# Substitutions in a minibinder against lysine methyltransferase 2A

The target is lysine methyltransferase 2A: MGILFIYYVFTQLTLLQNVWLFSRPSSCPRSPIHGRGLFCKRNIDAGEMVIEYAGNVIRSIQTDKREKYYDSKGIGCYMFRIDDSEVVDATMHGNAARFINHSCEPNCYSRVINIEGQKHIVIFAMRKIYRGEELTYDYKFPIEDARNKLPCTCGAKKCRKFLN

The starting binder is: EKTKTISIEEDGEEQKLIFKDGKLYPYLYDKNGKLIKEEVEEFPENSDFSKLNMPEISNEVKQVFKYLLKQ

All structures and binding outcomes here are computational estimates, and none has been measured.

1. Binder Ile6, in the first strand, only grazes target Ile113 and Asn114. What does Ile6Val do? Predicted affinity increases, and this mutant replaces the starting binder as the reference, the design on which each new mutant is built and against which it is judged. Valine grazes the same two residues, so the contacts do not explain the gain.

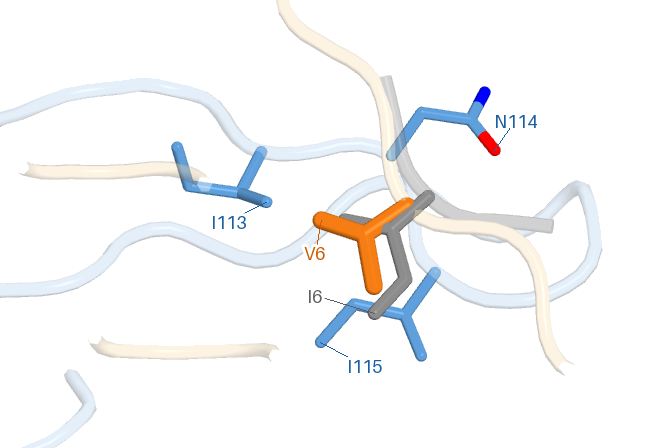
Ile6Val is shown near target Ile113, Asn114 and Ile115, with the old side chain gray, the new one orange and target residues blue. Throughout, dashed lines are the polar contacts of just the one model drawn; the text counts only contacts that most of the models share.

2. Binder Glu56 lies in a loop and makes no lasting contact with the target. How does Glu56His fare? It is a better predicted binder and becomes the reference. Histidine makes no lasting contact either, although binder Gln63 now rests against target Met49. Any benefit of removing the negative charge is probably indirect.

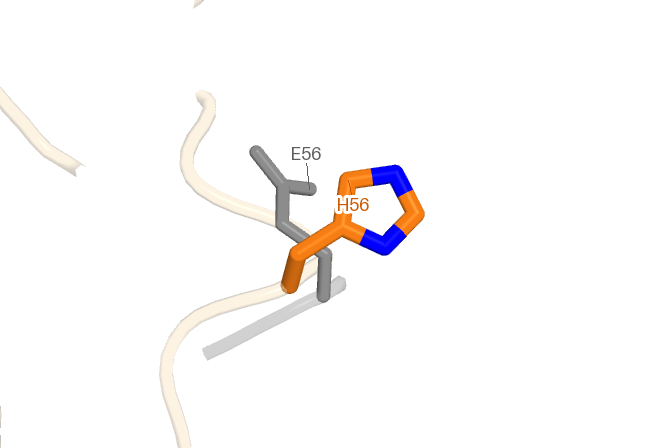
Glu56His is shown, with no target residue near enough to draw.

3. In the binder's helix, Glu60 hydrogen-bonds to target Tyr109 and lies against both that ring and Phe124. What follows from Glu60Pro? Predicted affinity decreases sharply, and the reference stands. The model cannot place this mutant reliably on the target. Proline cannot form glutamate's side-chain hydrogen bond and may also distort the helix.

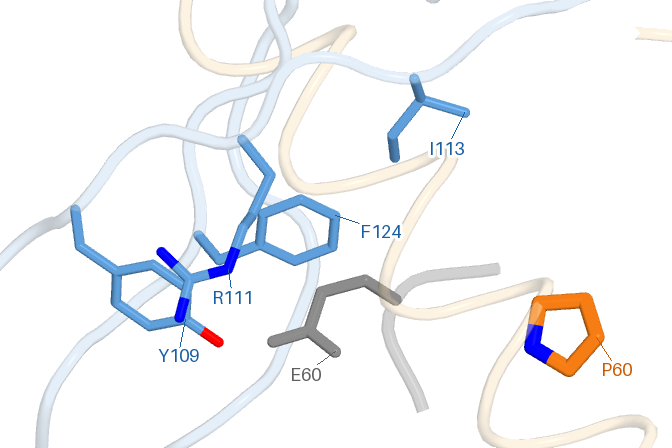
Glu60Pro is overlaid on the reference pose near target Tyr109, Arg111, Ile113 and Phe124.

4. Binder Lys4, in the first strand, brushes target Glu116, and binder Glu60 meets target Tyr109 and Phe124. Further along the helix, Tyr67 touches target Leu13, Leu15 and Met49 and hydrogen-bonds to the backbone of Thr14. What happens with Lys4Tyr/Glu60Phe/Tyr67Leu? By the model, the mutant is far less likely to bind, and it is set aside. No dependable pose emerges. Losing two hydrogen-bonding side chains from the helix may contribute, but the three effects cannot be separated.

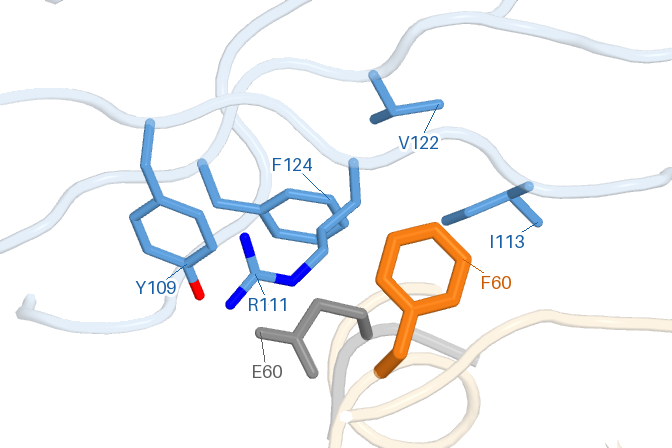
Glu60Phe is overlaid on the reference pose near target Tyr109, Arg111, Ile113, Val122 and Phe124.

5. Binder Phe19, in the second strand, has no consistent contact with the target. Does Phe19Leu matter? Predicted affinity increases, and the substitution is carried forward. Leucine gains no target contact, and binder Gln63 loses its contact with target Met49. The interface offers no explanation, though the smaller side chain might suit the binder's own fold.

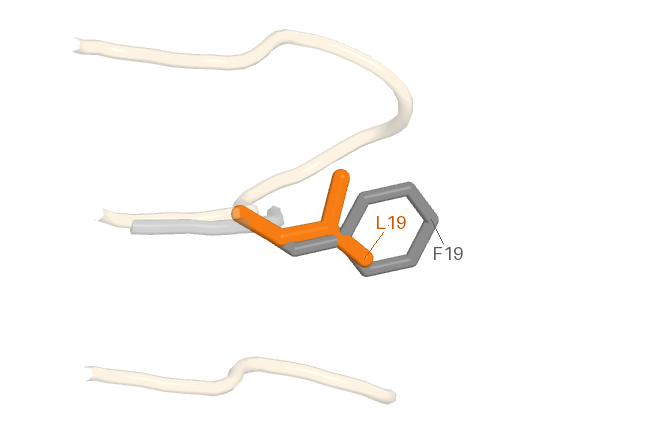
Phe19Leu is shown, with no target residue within drawing range.

6. Binder Lys4 brushes target Glu116, its strand neighbor Ile8 leans on target Arg111, and binder Glu60 meets target Tyr109 and Phe124. How does Lys4Leu/Ile8Met/Glu60Asp compare? It is more likely to bind, by the model, and becomes the reference. Leu4 settles against target Glu116, and Met8 reaches target Ile113 as well as Arg111. Asp60 keeps the glutamate's contacts and also meets target Arg111, forming a salt bridge. Meanwhile, binder Gln63 loses its contact with target Glu48 and its hydrogen bonds to the backbone of Gly47 and Met49. Closer strand packing and the charge pair may outweigh those losses, but no single substitution can take the credit.

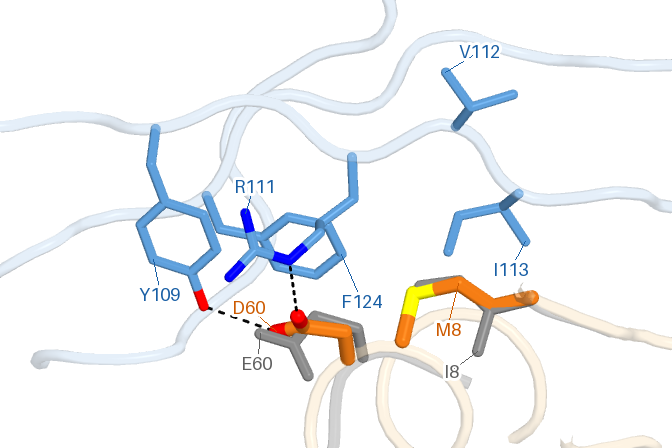
Glu60Asp and Ile8Met are shown with target Tyr109, Arg111, Val112, Ile113 and Phe124.

7. Binder Tyr67 now sits against target Leu13 and Met49. What does the larger ring of Tyr67Trp bring? Predicted affinity is about the same, so the reference keeps tyrosine. Tryptophan holds both contacts and adds target Val9 and Phe10. This nonpolar patch seems to have room for either ring, with no clear reward for extra coverage.

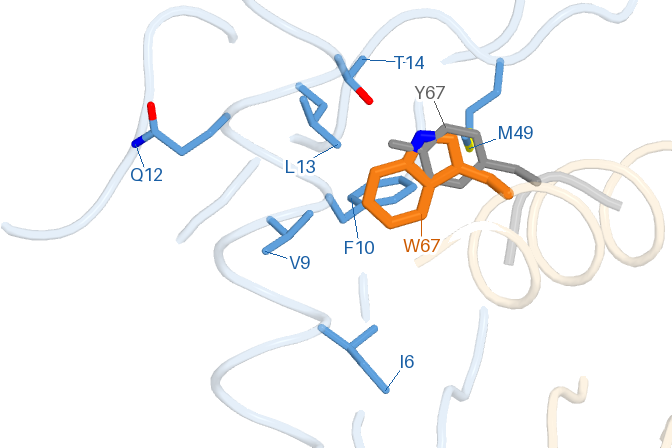
Tyr67Trp is shown with target residues including Val9, Phe10, Leu13 and Met49.

8. Binder Leu4 lies against target Glu116. What is the effect of Leu4Glu? The mutant is a much poorer predicted binder and is dropped. The model finds no convincing placement for it. Repulsion between the two glutamates is a plausible cause, and it could unsettle the adjacent pairing of binder and target strands.

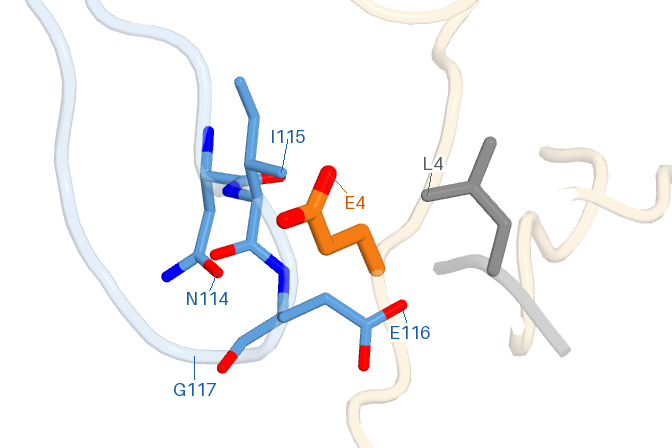
Leu4Glu is overlaid on the reference pose near target Asn114, Ile115, Glu116 and Gly117.

9. Near the end of the binder's helix, Leu68 contacts target Ile115. How does Leu68His turn out? Predicted affinity decreases steeply, and leucine stays. There is no reliable pose to inspect, but a flat, polar imidazole probably matches the target's isoleucine less well than an aliphatic side chain does.

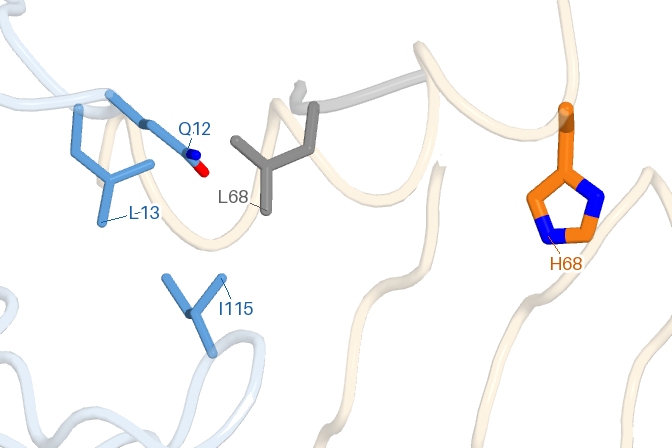
Leu68His is overlaid on the reference pose near target Gln12, Leu13 and Ile115.

10. Binder Thr5, in the first strand, hydrogen-bonds to target Glu116 through its backbone. What comes of Thr5Ile? The mutant is about as likely to bind, by the model, and is not adopted. Isoleucine makes the same bonds, presumably because they need only the main chain and both of these beta-branched residues suit a strand.

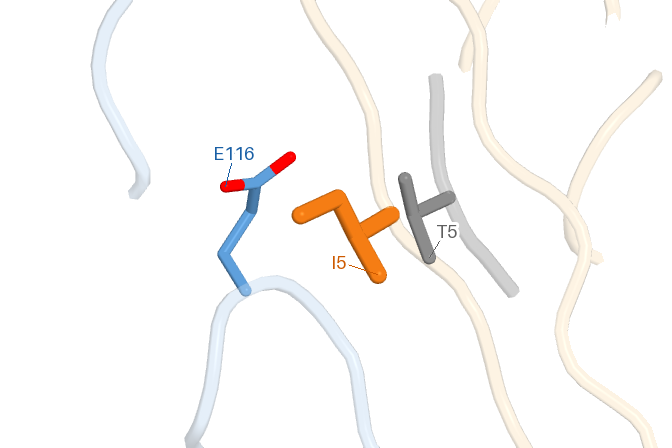
Thr5Ile is shown beside target Glu116.

11. On the same strand, binder Ser7 shares a backbone hydrogen bond with target Asn114. What does Ser7Tyr do? It gives a poorer predicted binder, so serine remains. Tyrosine keeps the backbone bond, lies against Asn114 and adds another hydrogen bond to it. These contacts do not account for the decline, which shows that added contacts need not improve a prediction.

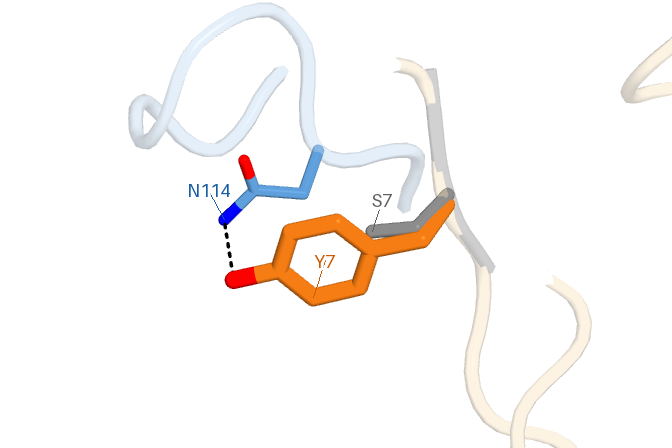
Ser7Tyr is shown beside target Asn114.

12. With binder Ser7 still paired to the backbone of target Asn114, how does Ser7Thr fare? Predicted affinity is essentially unchanged, as is the reference. Threonine preserves the backbone bond and adds nothing further. Taken with the tyrosine result, this suggests that a small side chain is enough here.

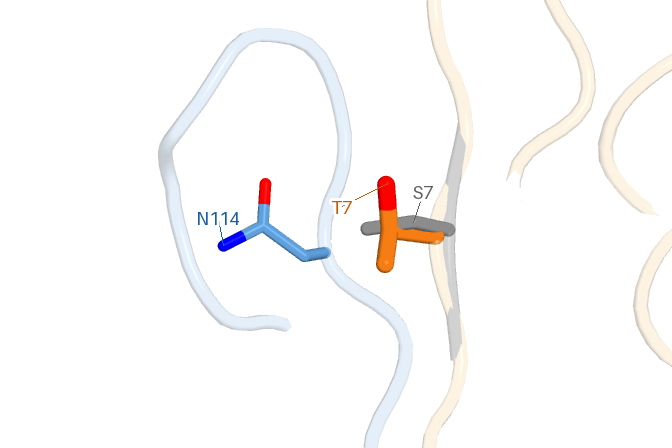
Ser7Thr is shown beside target Asn114.

13. Binder Leu68 rests on target Ile115. What happens when Leu68Ile moves the branch in its side chain? The mutant is a comparable predicted binder, and the reference keeps leucine. Isoleucine touches target Ile6 as well as Ile115, and binder Gln71 picks up target Val9. The contrast with histidine suggests that aliphatic character matters more here than exact shape.

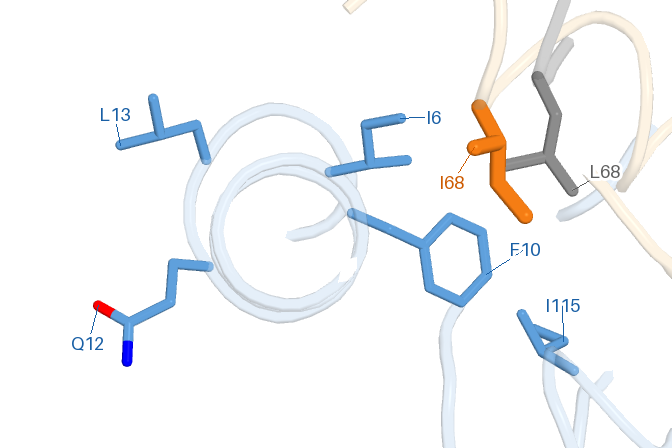
Leu68Ile is shown with target Ile6, Phe10, Gln12, Leu13 and Ile115.

14. Binder Asp60 touches target Tyr109, Arg111 and Phe124, with a hydrogen bond to the first and a salt bridge to the second. What follows from Asp60Met? Predicted affinity stays about level, and aspartate is retained. Methionine loses both polar interactions but lies against all three residues. Binder Gln63 regains its contacts with target Gly47, Glu48 and Met49, while binder Asn59 loses its hydrogen bond to the Gly47 backbone. The salt bridge appears dispensable, perhaps because nonpolar packing and the restored contacts compensate.

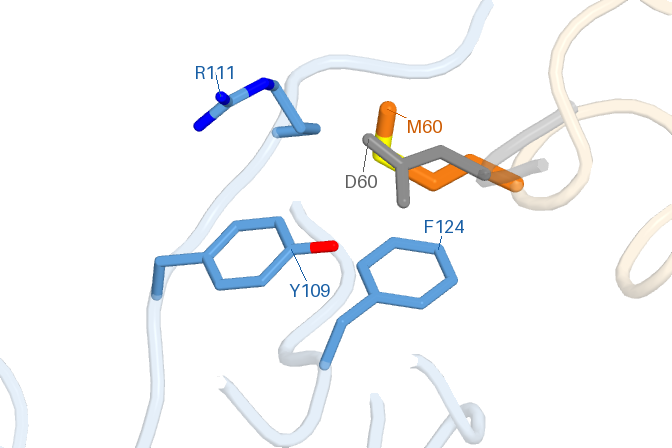
Asp60Met is shown with target Tyr109, Arg111 and Phe124.

15. Binder Leu4 contacts target Glu116, binder Met8 spans target Arg111 and Ile113, and binder Leu68 meets target Ile115. How does Leu4His/Met8Leu/Leu68Asn compare? By the model, it is much less likely to bind, and none of its substitutions is kept. Its position on the target is uncertain. A polar residue at binder position 68 is a reasonable suspect, given Leu68His, but the other two changes may contribute.

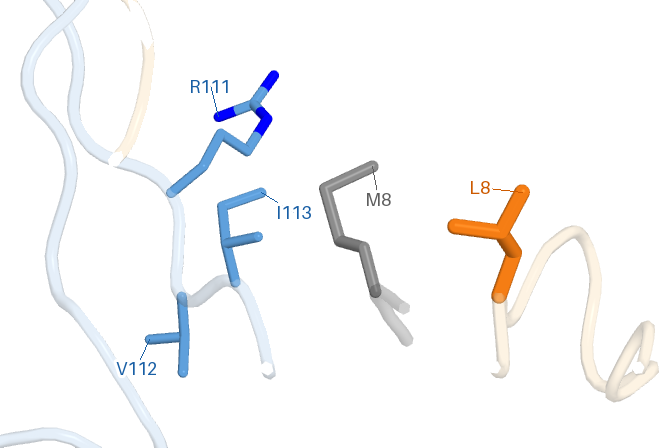
Met8Leu is overlaid on the reference pose near target Arg111, Val112 and Ile113.

16. Val64, in the binder's helix, nestles among target Ile113, Ile115 and Val122. What is the effect of Val64Trp? Predicted affinity decreases greatly, and valine stays. The model yields no trustworthy complex. Although tryptophan is hydrophobic, it is probably too large for this space and would hold the helix away from the target's strands.

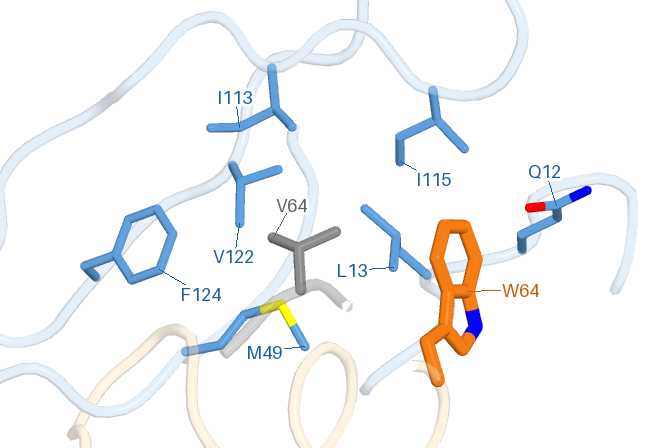
Val64Trp is overlaid on the reference pose amid target residues including Ile113, Ile115, Val122 and Phe124.

17. Binder Leu4 leans on target Glu116, just before the paired stretch of backbone. What does Leu4Pro do? The mutant is a poorer predicted binder and is not carried forward. Proline only skims Glu116. Its compact ring probably cannot match leucine's reach, and its restricted backbone may suit the strand less well.

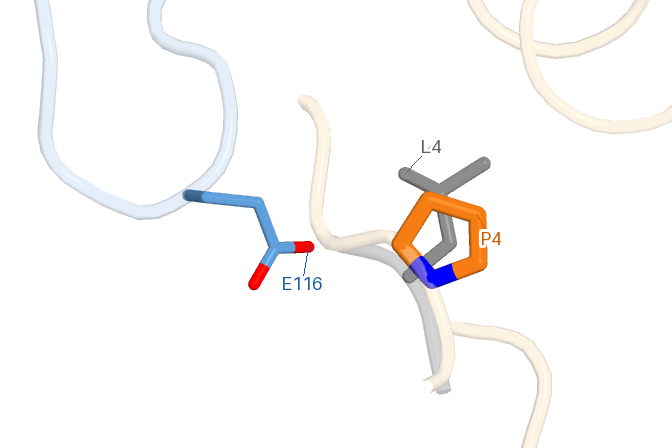
Leu4Pro is shown beside target Glu116.

18. Binder Tyr67 covers target Leu13 and Met49. How does Tyr67Ser, which keeps a hydroxyl but removes the ring, turn out? It is far less likely to bind, by the model, and the reference stands. Serine makes no lasting target contact, and the binder shifts. Binder Asn59 loses its hydrogen bond to target Gly47, and binder Asp60 no longer packs against target Arg111. Since tryptophan is tolerated, a large ring here seems to help seat the whole helix.

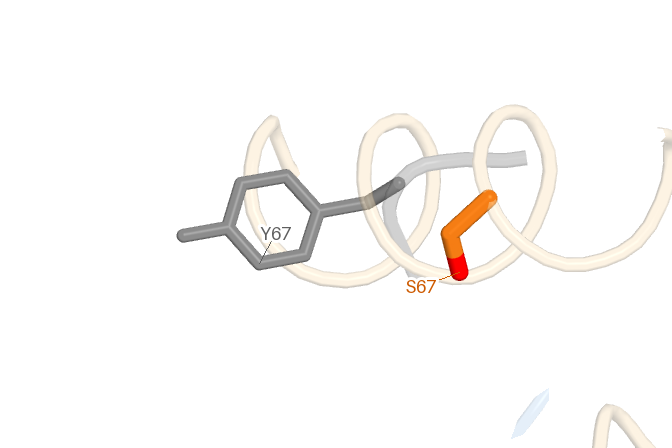
Tyr67Ser is shown with the reference binder laid onto the mutant's pose and no target residue near enough to draw.

The best design overall carries Lys4Leu/Ile6Val/Ile8Met/Phe19Leu/Glu56His/Glu60Asp. It is a far better predicted binder than the starting design, and its interface is modelled with confidence.

Its sequence is: EKTLTVSMEEDGEEQKLILKDGKLYPYLYDKNGKLIKEEVEEFPENSDFSKLNMPHISNDVKQVFKYLLKQ

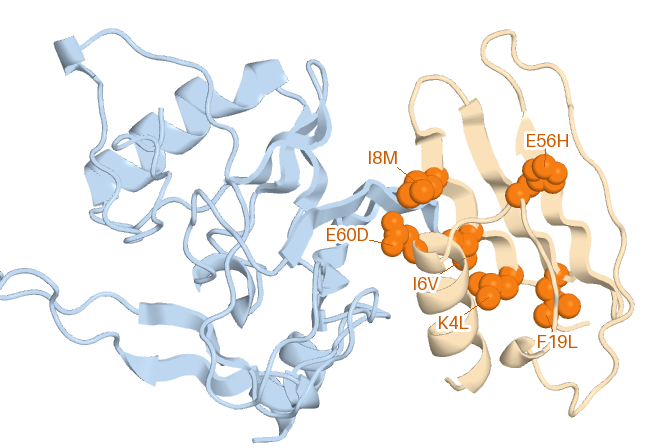
The whole final complex is shown with the target pale blue, the binder pale orange and the side chains that differ from the start as orange spheres.

Against this target, the predictions favor a binder that pairs one strand with the target's backbone and lays a helix across the neighboring nonpolar surface. In the strand, binder positions 5 and 7 make main-chain hydrogen bonds to target Glu116 and Asn114. Threonine or isoleucine serves at 5, and serine or threonine at 7. On either side, binder Leu4 packs against target Glu116 and binder Met8 against target Arg111 and Ile113, although methionine's contribution is never tested alone.

In the helix, the predictions favor a small hydrophobic residue at 64 among target Ile113, Ile115 and Val122, an aromatic ring at 67 over target Leu13 and Met49, and leucine or isoleucine at 68 against target Ile115. Binder position 60 accepts an acidic residue or methionine against target Tyr109, Arg111 and Phe124, while binder Asn59 adds a hydrogen bond to the backbone of target Gly47. The binder's Val6, Leu19 and His56 are also favored, for reasons the contacts do not reveal. The models argue against glutamate at 4, proline at 4 or 60, tyrosine at 7, tryptophan at 64, loss of the ring at 67 and a polar side chain at 68.